# Interface edits in a minibinder against a cyclic nucleotide-binding domain-containing protein

The target is a cyclic nucleotide-binding domain-containing protein from Betaproteobacteria.

Target sequence: MSLVIDTLRTSTITEELSDAEVDILAGLFEVRDYKAGEAIVQPNGDHPDNLYILAHGDIEVRLQSGEGESTIHVLKPGDLAGMITFVGGAASQVSAALYAVGNTKVLSLERARFESLINSHPMIVYKVMRGVARNMHGIVRRVNVQSAELSNYIYRTHGRY

Starting minibinder sequence: MSKEDKEIIKGLRETLKTLEDALDEVKEANKKSPNYYYEILIEFLEDLIKFFKKLLKKQKKKS

Folding the sequences together gives this model.
């Protein structure tokens, strides 16, 4: 639990949350431990609509192509993954696979658990999603930036191509 | 409705406007120089807008 709260307090999605609101949100996250090479998100398996926050270690983002998997990015502690499916549930989109590099701890939040707060704690939902929206607005301001920079950011943030 | 409820609804509307403006910018960029990564960003922005519209509707009903 302290790992969850510490990780959440440093995350951009909790910038506007009070300590009490962070405690409530923390109760919805699971901590999952992975060994080197373990898949966090399988390339062809079920893709639950989860938001992931890397707490410790590194995550390789691998993209499926006609010739196999290619590593396109490495996530660092504090980075988010899975935001596209978490927000929209776009199951028809090609998903990136996520693999642990070394011993890795990941916070995992199911969309259904987060949505359970909509009626009881709508302020938490609003503040978290506003943090997501501010992150995306920063991406758009860089849309005039080199294609490589946009591509790298999209893969890191969304877990897609 | 309370002062806090009004601030939440105002914040939701401002967020939606920001996202809608961002979506228009990316759509224009994609028109000028078609790029598959712009298409991905468009889809993500559309999903975000949809989520905030749903949340705004729920907040209005509460009041």
């Amino acid at each position: 639990m302290s790992l969850v709260i510490d990780t959440l307090r440093t995350s951009t999605i909790t910038e506007e949350l009070s300590d009490a609101e962070v405690d409530i949100l923390a109760g919805l996250f699971e901590v999952r431990d992975y060994k080197a090479g373990e898949a966090i998100v399988q390339p062809n398996g079920d893709h639950p609509d989860n938001l992931y926050i890397l707490a410790h270690g590194d995550i390789e983002v691998r993209l499926q192509s006609g010739e196999g998997e290619s590593t396109i990015h490495v996530l660092k502690p504090g980075d988010l993954a899975g935001m596209i499916t978490f927000v929209g549930g776009a199951a028809s989109q090609v998903s990136a696979a996520l693999y642990a590099v070394g011993n890795t701890k990941v916070l995992s939040l199911e969309r259904a658990r987060f949505e359970s707060l909509i009626n009881s704690h709508p302020m938490i939902v609003y503040k978290v999603m506003r943090g997501v929206a501010r992150n995306m607005h920063g991406i758009v301001r860089r849309v005039n930036v080199q294609s490589a920079e946009l591509s790298n950011y999209i893969y890191r943030t969304h877990g897609r191509y | 409705m309370s002062k806090e409820d009004k601030e939440i609804i105002k914040g939701l509307r401002e967020t939606l406007k920001t996202l809608e403006d961002a979506l228009d910018e990316v759509k224009e960029a994609n028109k000028k120089s078609p790029n598959y990564y712009y298409e991905i960003l468009i889809e993500f922005l559309e999903d975000l807008i949809k989520f905030f519209k749903k949340l705004l509707k729920k907040q209005k009903k509460k009041s």

All structures and outcomes described here are computed, and none is measured.

## Contacts along the two binder helices

The first variant carries Thr18Ser, at a helix 1 residue that rests against target His137. Its predicted binding is level with that of the starting design, which remains the incumbent. No reliable pose is obtained, but the threonine methyl appears to contribute little.

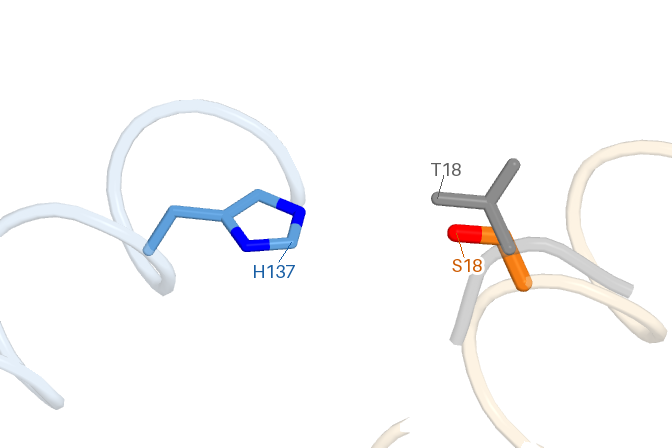
Thr18Ser beside target His137, with the old side chain gray, the new one orange and the target residue blue. Each close-up shows one of several predicted models, with close polar atoms joined by dashes; the text counts only contacts that most of the models share.

Phe52Tyr alters a helix 2 ring that lies against target Met129 and Ala133. The binding outlook is likely negative, and the edit is dropped. The variant cannot be placed with confidence; one possibility is that the added hydroxyl is buried without a hydrogen-bond partner.

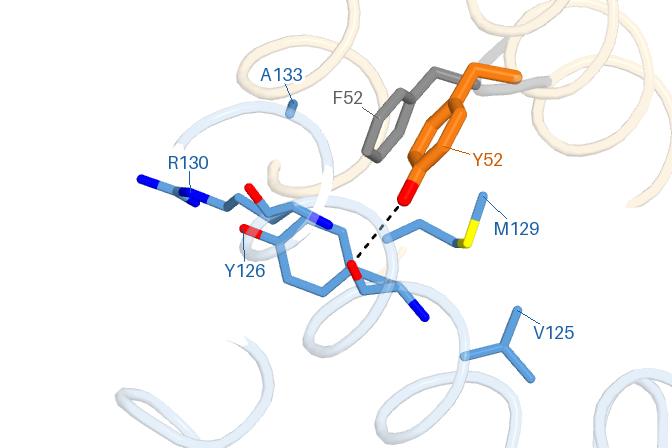
Phe52Tyr with target Tyr126, Met129, Arg130 and Ala133.

Tyr37Ile, Glu43Ser and Phe44Asp come together on helix 2. Binder Tyr37 contacts target Leu150, Ser151 and Ile154, Glu43 grazes target Gln93, and Phe44 covers target Met83, Ile84, Val87 and Met136. The edits are predicted to render the binder neither more nor less potent, and are not kept. Ile37 meets target Ile72 and Val143, Ser43 has no stable partner, and Asp44 retains only target Ile84. Gains elsewhere, including a hydrogen bond from binder Tyr38 to target Ser147, may offset the lost packing.

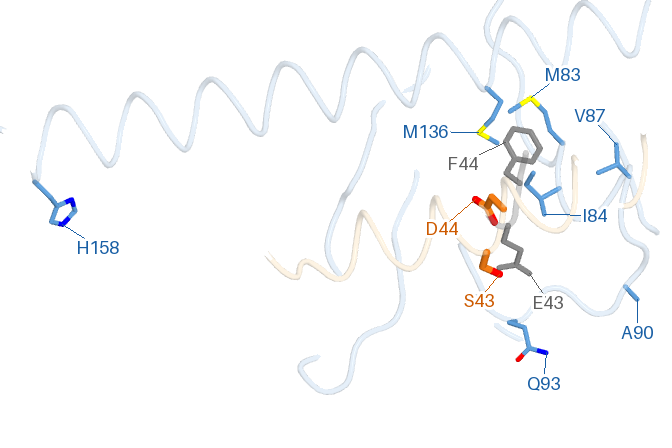
Phe44Asp and Glu43Ser with target Met83, Ile84, Val87, Gln93 and Met136.

The next variant pairs Tyr37Ile with Ile8Val, which shortens a helix 1 side chain touching target Met123. The modelled complex is about as tight as the incumbent's, so the starting design stays. The pose is too uncertain for contacts to explain this tolerance.

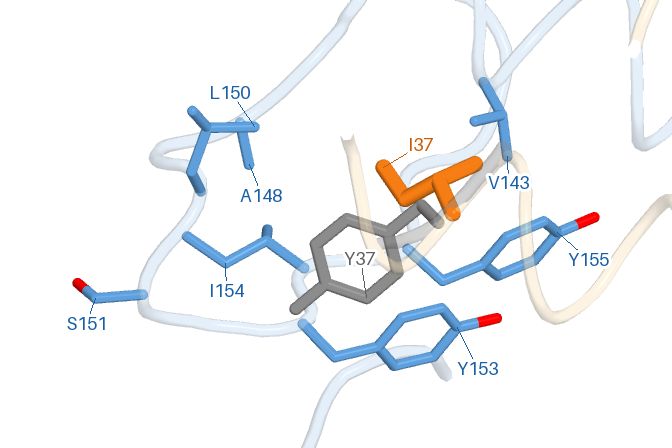
Tyr37Ile with target Val143, Leu150, Ser151 and Ile154.

## The middle of helix 2 and its surroundings

Glu4Asp, Phe44Leu and Leu48Tyr change a residue that brushes target Met123, the ring over target Met83 and Ile84, and a leucine set among target Val87, Val132 and Met136. Together they weaken the predicted interaction and are discarded. No dependable pose emerges. Tyrosine may be too large and polar for position 48, although its effect is not isolated.

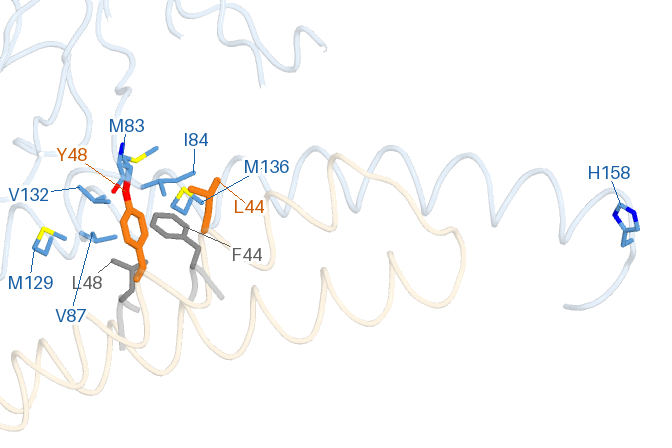
Leu48Tyr and Phe44Leu with target Met83, Ile84, Val87, Val132 and Met136.

Tyr36Lys replaces a residue with no lasting target contact, while Phe44Thr removes the same ring from the patch around target Ile84. Predicted binding places the pair above the incumbent, and both edits are carried forward. Lys36 just reaches target Leu63, Thr44 contacts target Ile84 and Met136, and binder Tyr37 and Glu43 gain target Val143 and Ser92, respectively. Some other contacts lapse. A smaller residue at 44 may let the helix settle differently, but neither edit can be credited alone.

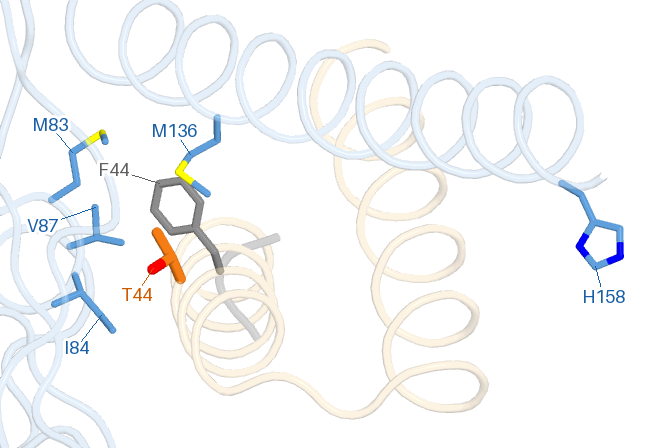
Phe44Thr with target Met83, Ile84, Val87 and Met136.

Ile40Leu moves the branch point of a helix 2 side chain resting on target Val94. The predicted binding outlook is neutral, and Ile40 stays. Leucine skims target Val61, Ile72 and Val94, perhaps trading a firm contact for a spread of light ones.

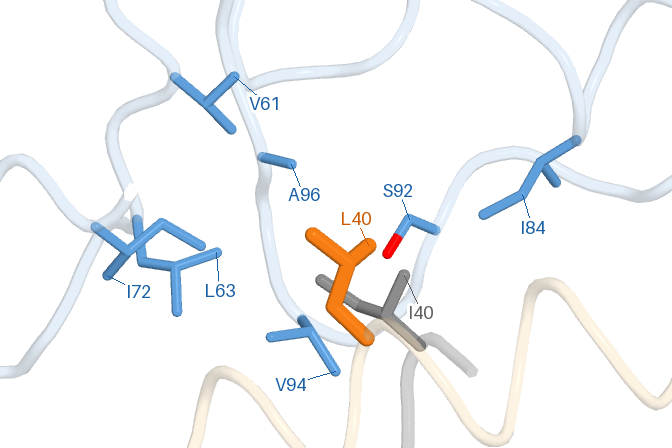
Ile40Leu with target Val61, Leu63, Ile72 and Val94.

Ile8Val and Ala22Gly trim helix 1, where Ile8 now contacts target Met123 and Tyr126 and Ala22 contacts target Val140. They leave the binder's expected potency about the same and are not adopted. Val8 keeps both partners, which may explain why it is tolerated, while Gly22 hardly reaches target Val140.

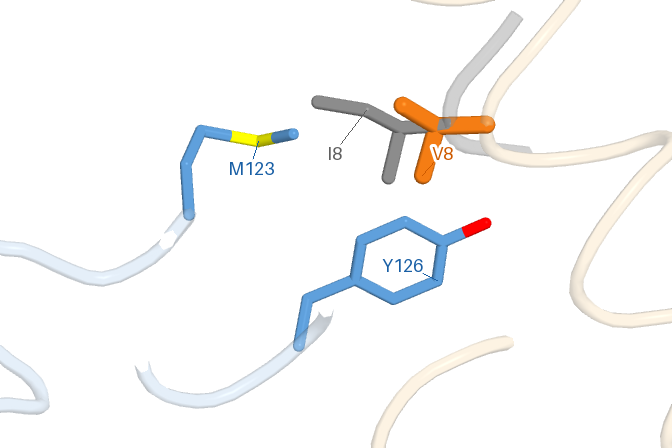
Ile8Val with target Met123 and Tyr126.

Ile8Arg changes that same isoleucine, alongside Glu39Ile at the fringe of target Val94 and Leu48Ile against target Val87 and Met136. The complex is predicted to be looser than with the incumbent, which stands. Without a trustworthy pose the cause is open: a charge at a packing position or branching close to the backbone at 48 could each be costly.

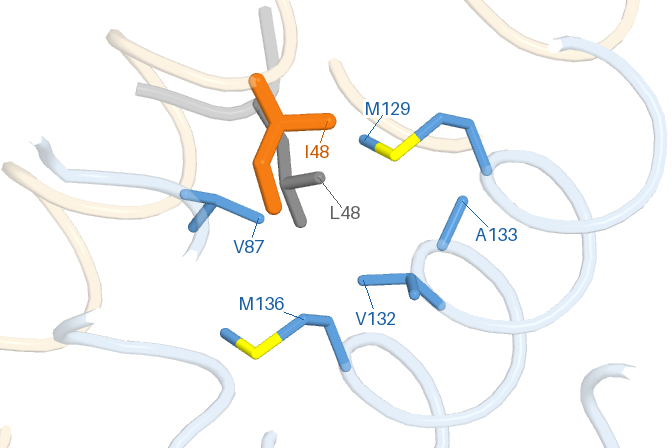
Leu48Ile with target Val87, Met129, Val132 and Met136.

Asp47Ala removes a helix 2 carboxylate lying against target Gly88. This single edit greatly strengthens the predicted interaction, and the variant becomes the incumbent. Ala47 nestles against target Ile84. The likely reason is that aspartate must shed water beside a largely nonpolar surface, whereas alanine packs without that penalty and also favors the helix.

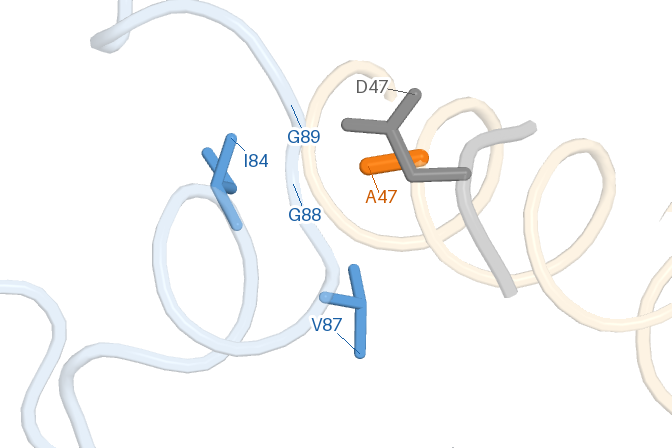
Asp47Ala with target Ile84, Val87, Gly88 and Gly89.

Leu41His puts a polar ring where leucine contacts target Ile139 and Val143. The computed ranking places it level with the incumbent, and leucine is retained. His41 lies against target Met136 and Ile139, so its ring plausibly supplies comparable packing.

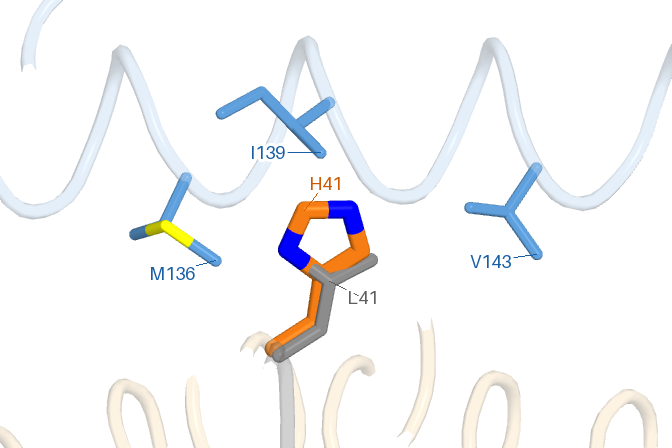
Leu41His with target Met136, Ile139 and Val143.

## The flanks of the interface

Ala29Arg lengthens a helix 1 residue that grazes target Asn144 and Ser147, and Phe51Tyr modifies a helix 2 ring on target Val87 and Met129. The predicted binding outlook is positive, and both edits enter the incumbent. Arg29 contacts target Val143 and hydrogen-bonds to target Asn144, which loses its bond to binder Glu25. Tyr51 keeps the old ring's partners. Arginine's reach may account for the gain, but the edits are not tested separately.

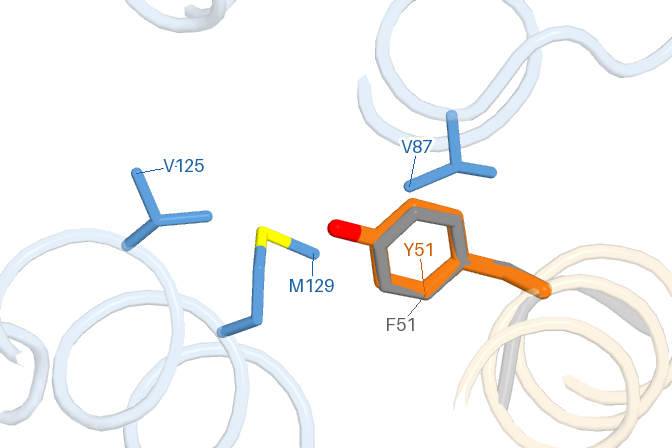
Phe51Tyr with target Val87, Val125 and Met129.

Glu43Gln neutralizes a side chain that now hydrogen-bonds to target Ser92 and the backbone of target Gln93. It renders the binder no more or less potent in the prediction, so Glu43 remains. Gln43 only brushes target Ile84, Gln93 and Ser95, while binder Gln59 gains a hydrogen bond to target Tyr126. The lost bonds may be compensated, or worth little in competition with water.

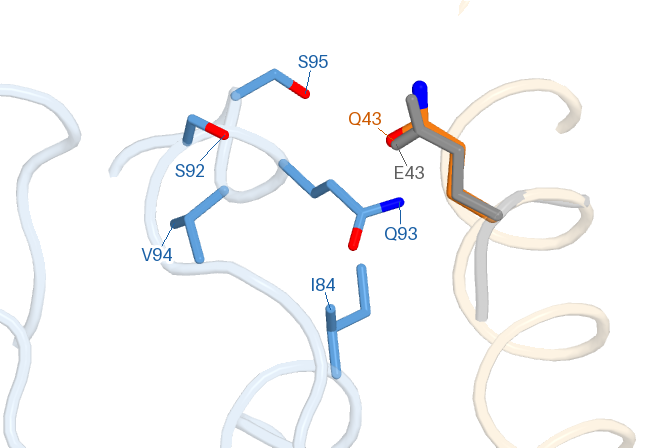
Glu43Gln with target Ile84, Ser92, Gln93 and Ser95.

Thr18Ser, beside target His137, returns with Lys31Arg and Lys54Trp, which replace lysines lacking stable target contacts. The modelled complex is tighter than with the incumbent, and all three are kept. Ser18 hydrogen-bonds to target His137, Arg31 remains without a partner, and Trp54 lies on target Glu115 and Ile118. Since Thr18Ser alone is neutral in the starting design, the added tryptophan surface is a plausible but unproven source of the gain.

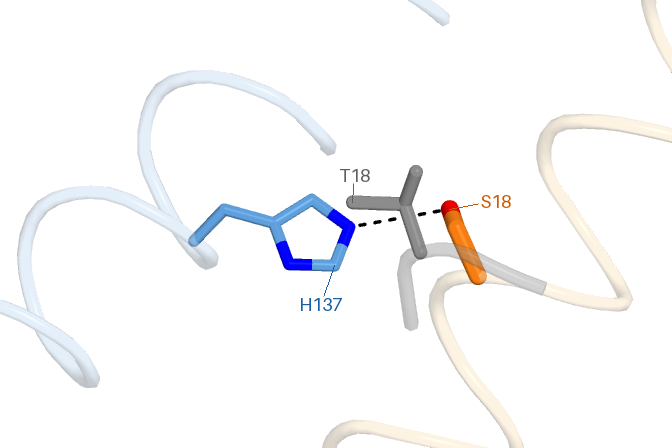
Thr18Ser with target His137.

## The nonpolar face and the helix ends

Leu12Phe, Val26Ala and Leu41Met alter residues that contact target Tyr126, Val140 and Met136, respectively. Their joint effect is a much weaker predicted interaction, and the incumbent stays. Phe12 still meets target Tyr126, Met41 spreads across target Met136, Val140 and Val143, and Ala26 loses steady contact. Loss of the valine's packing may be responsible, though crowding by either of the other residues is also possible.

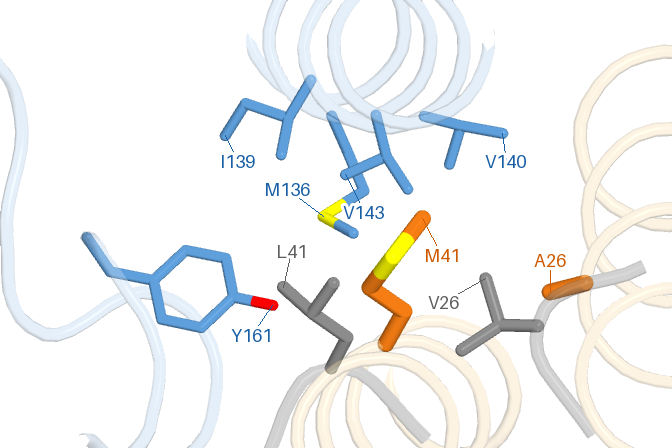
Leu41Met and Val26Ala with target Met136, Ile139, Val140 and Val143.

Tyr38Phe removes the hydroxyl from a ring on target Val143, and Gln59Leu replaces a residue that just reaches target Pro122. Predicted binding falls below the incumbent's, and neither edit is kept. Phe38 holds target Val143, while Leu59 finds no stable partner. The contacts do not clearly explain the decline.

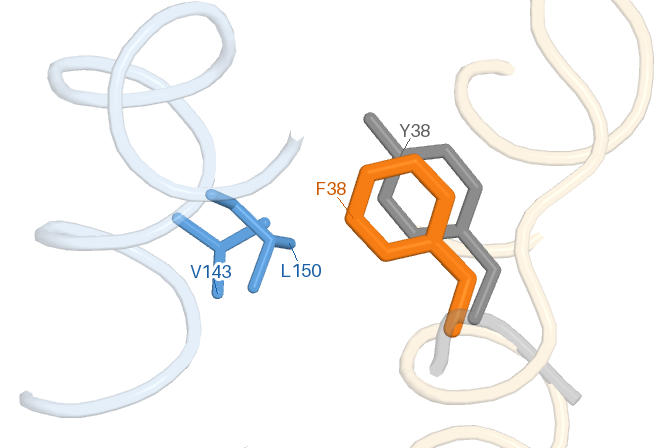
Tyr38Phe with target Val143 and Leu150.

Another variant combines Glu7Tyr, Thr44Leu and Leu55Trp. Binder Glu7 grazes target Met123, Thr44 sits on target Met83, Ile84 and Met136, and Leu55 contacts target Val125 and Met129. The predicted binding outlook is strongly negative, and the variant is set aside. Tyr7 meets target Met123 and Tyr126 and hydrogen-bonds to target Arg130, Leu44 keeps the threonine's partners, and Trp55 adds target Tyr126. However, binder Tyr51 and Trp54 both lose target Glu115, including a hydrogen bond from the tyrosine. The added bulk may displace these neighbors.

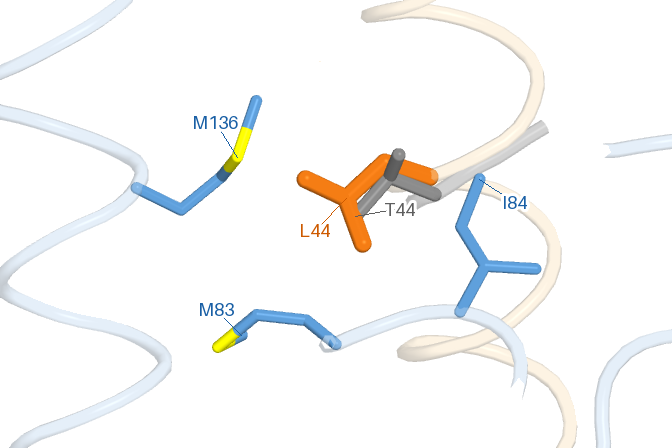
Thr44Leu with target Met83, Ile84 and Met136.

## The interface as a whole

The best design carries Thr18Ser, Ala29Arg, Lys31Arg, Tyr36Lys, Phe44Thr, Asp47Ala, Phe51Tyr and Lys54Trp, and is predicted to bind far better than the starting design, with a confidently modelled interface.

Final minibinder sequence: MSKEDKEIIKGLRETLKSLEDALDEVKERNRKSPNKYYEILIETLEALIKYFKWLLKKQKKKS

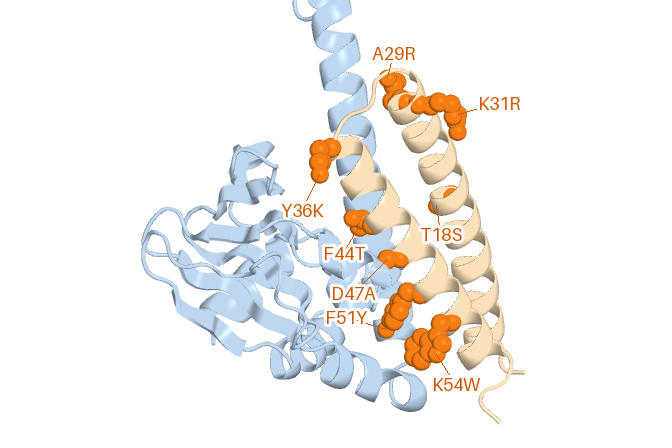
The final complex, with the target pale blue, the binder pale orange and side chains that differ from the start as orange spheres.

The predictions favor a largely nonpolar helix 2 face. Binder Leu41, Thr44, Leu45 and Leu48 surround target Met136, while binder Tyr51, Phe52 and Leu55 cover target Met129. Beside target Ile84, small uncharged residues are preferred: alanine at 47 is the clearest single gain, and threonine at 44 belongs to an improved pair. Aromatic residues extend this face, with binder Tyr37 and Tyr38 on target Val143 and binder Trp54 on target Glu115 and Ile118.

On helix 1, the favored design has aliphatic residues at 8, 12, 19 and 26 along the target surface from Met123 to Val140. Binder Ser18 and Glu25 supply hydrogen bonds to target His137 and Asn144, respectively.

The predictions disfavor aspartate at binder position 47 and tyrosine at 52. With less certainty, because the edits come in groups, they also argue against replacing Leu48, shrinking Val26, and placing arginine at 8, leucine at 44 or tryptophan at 55.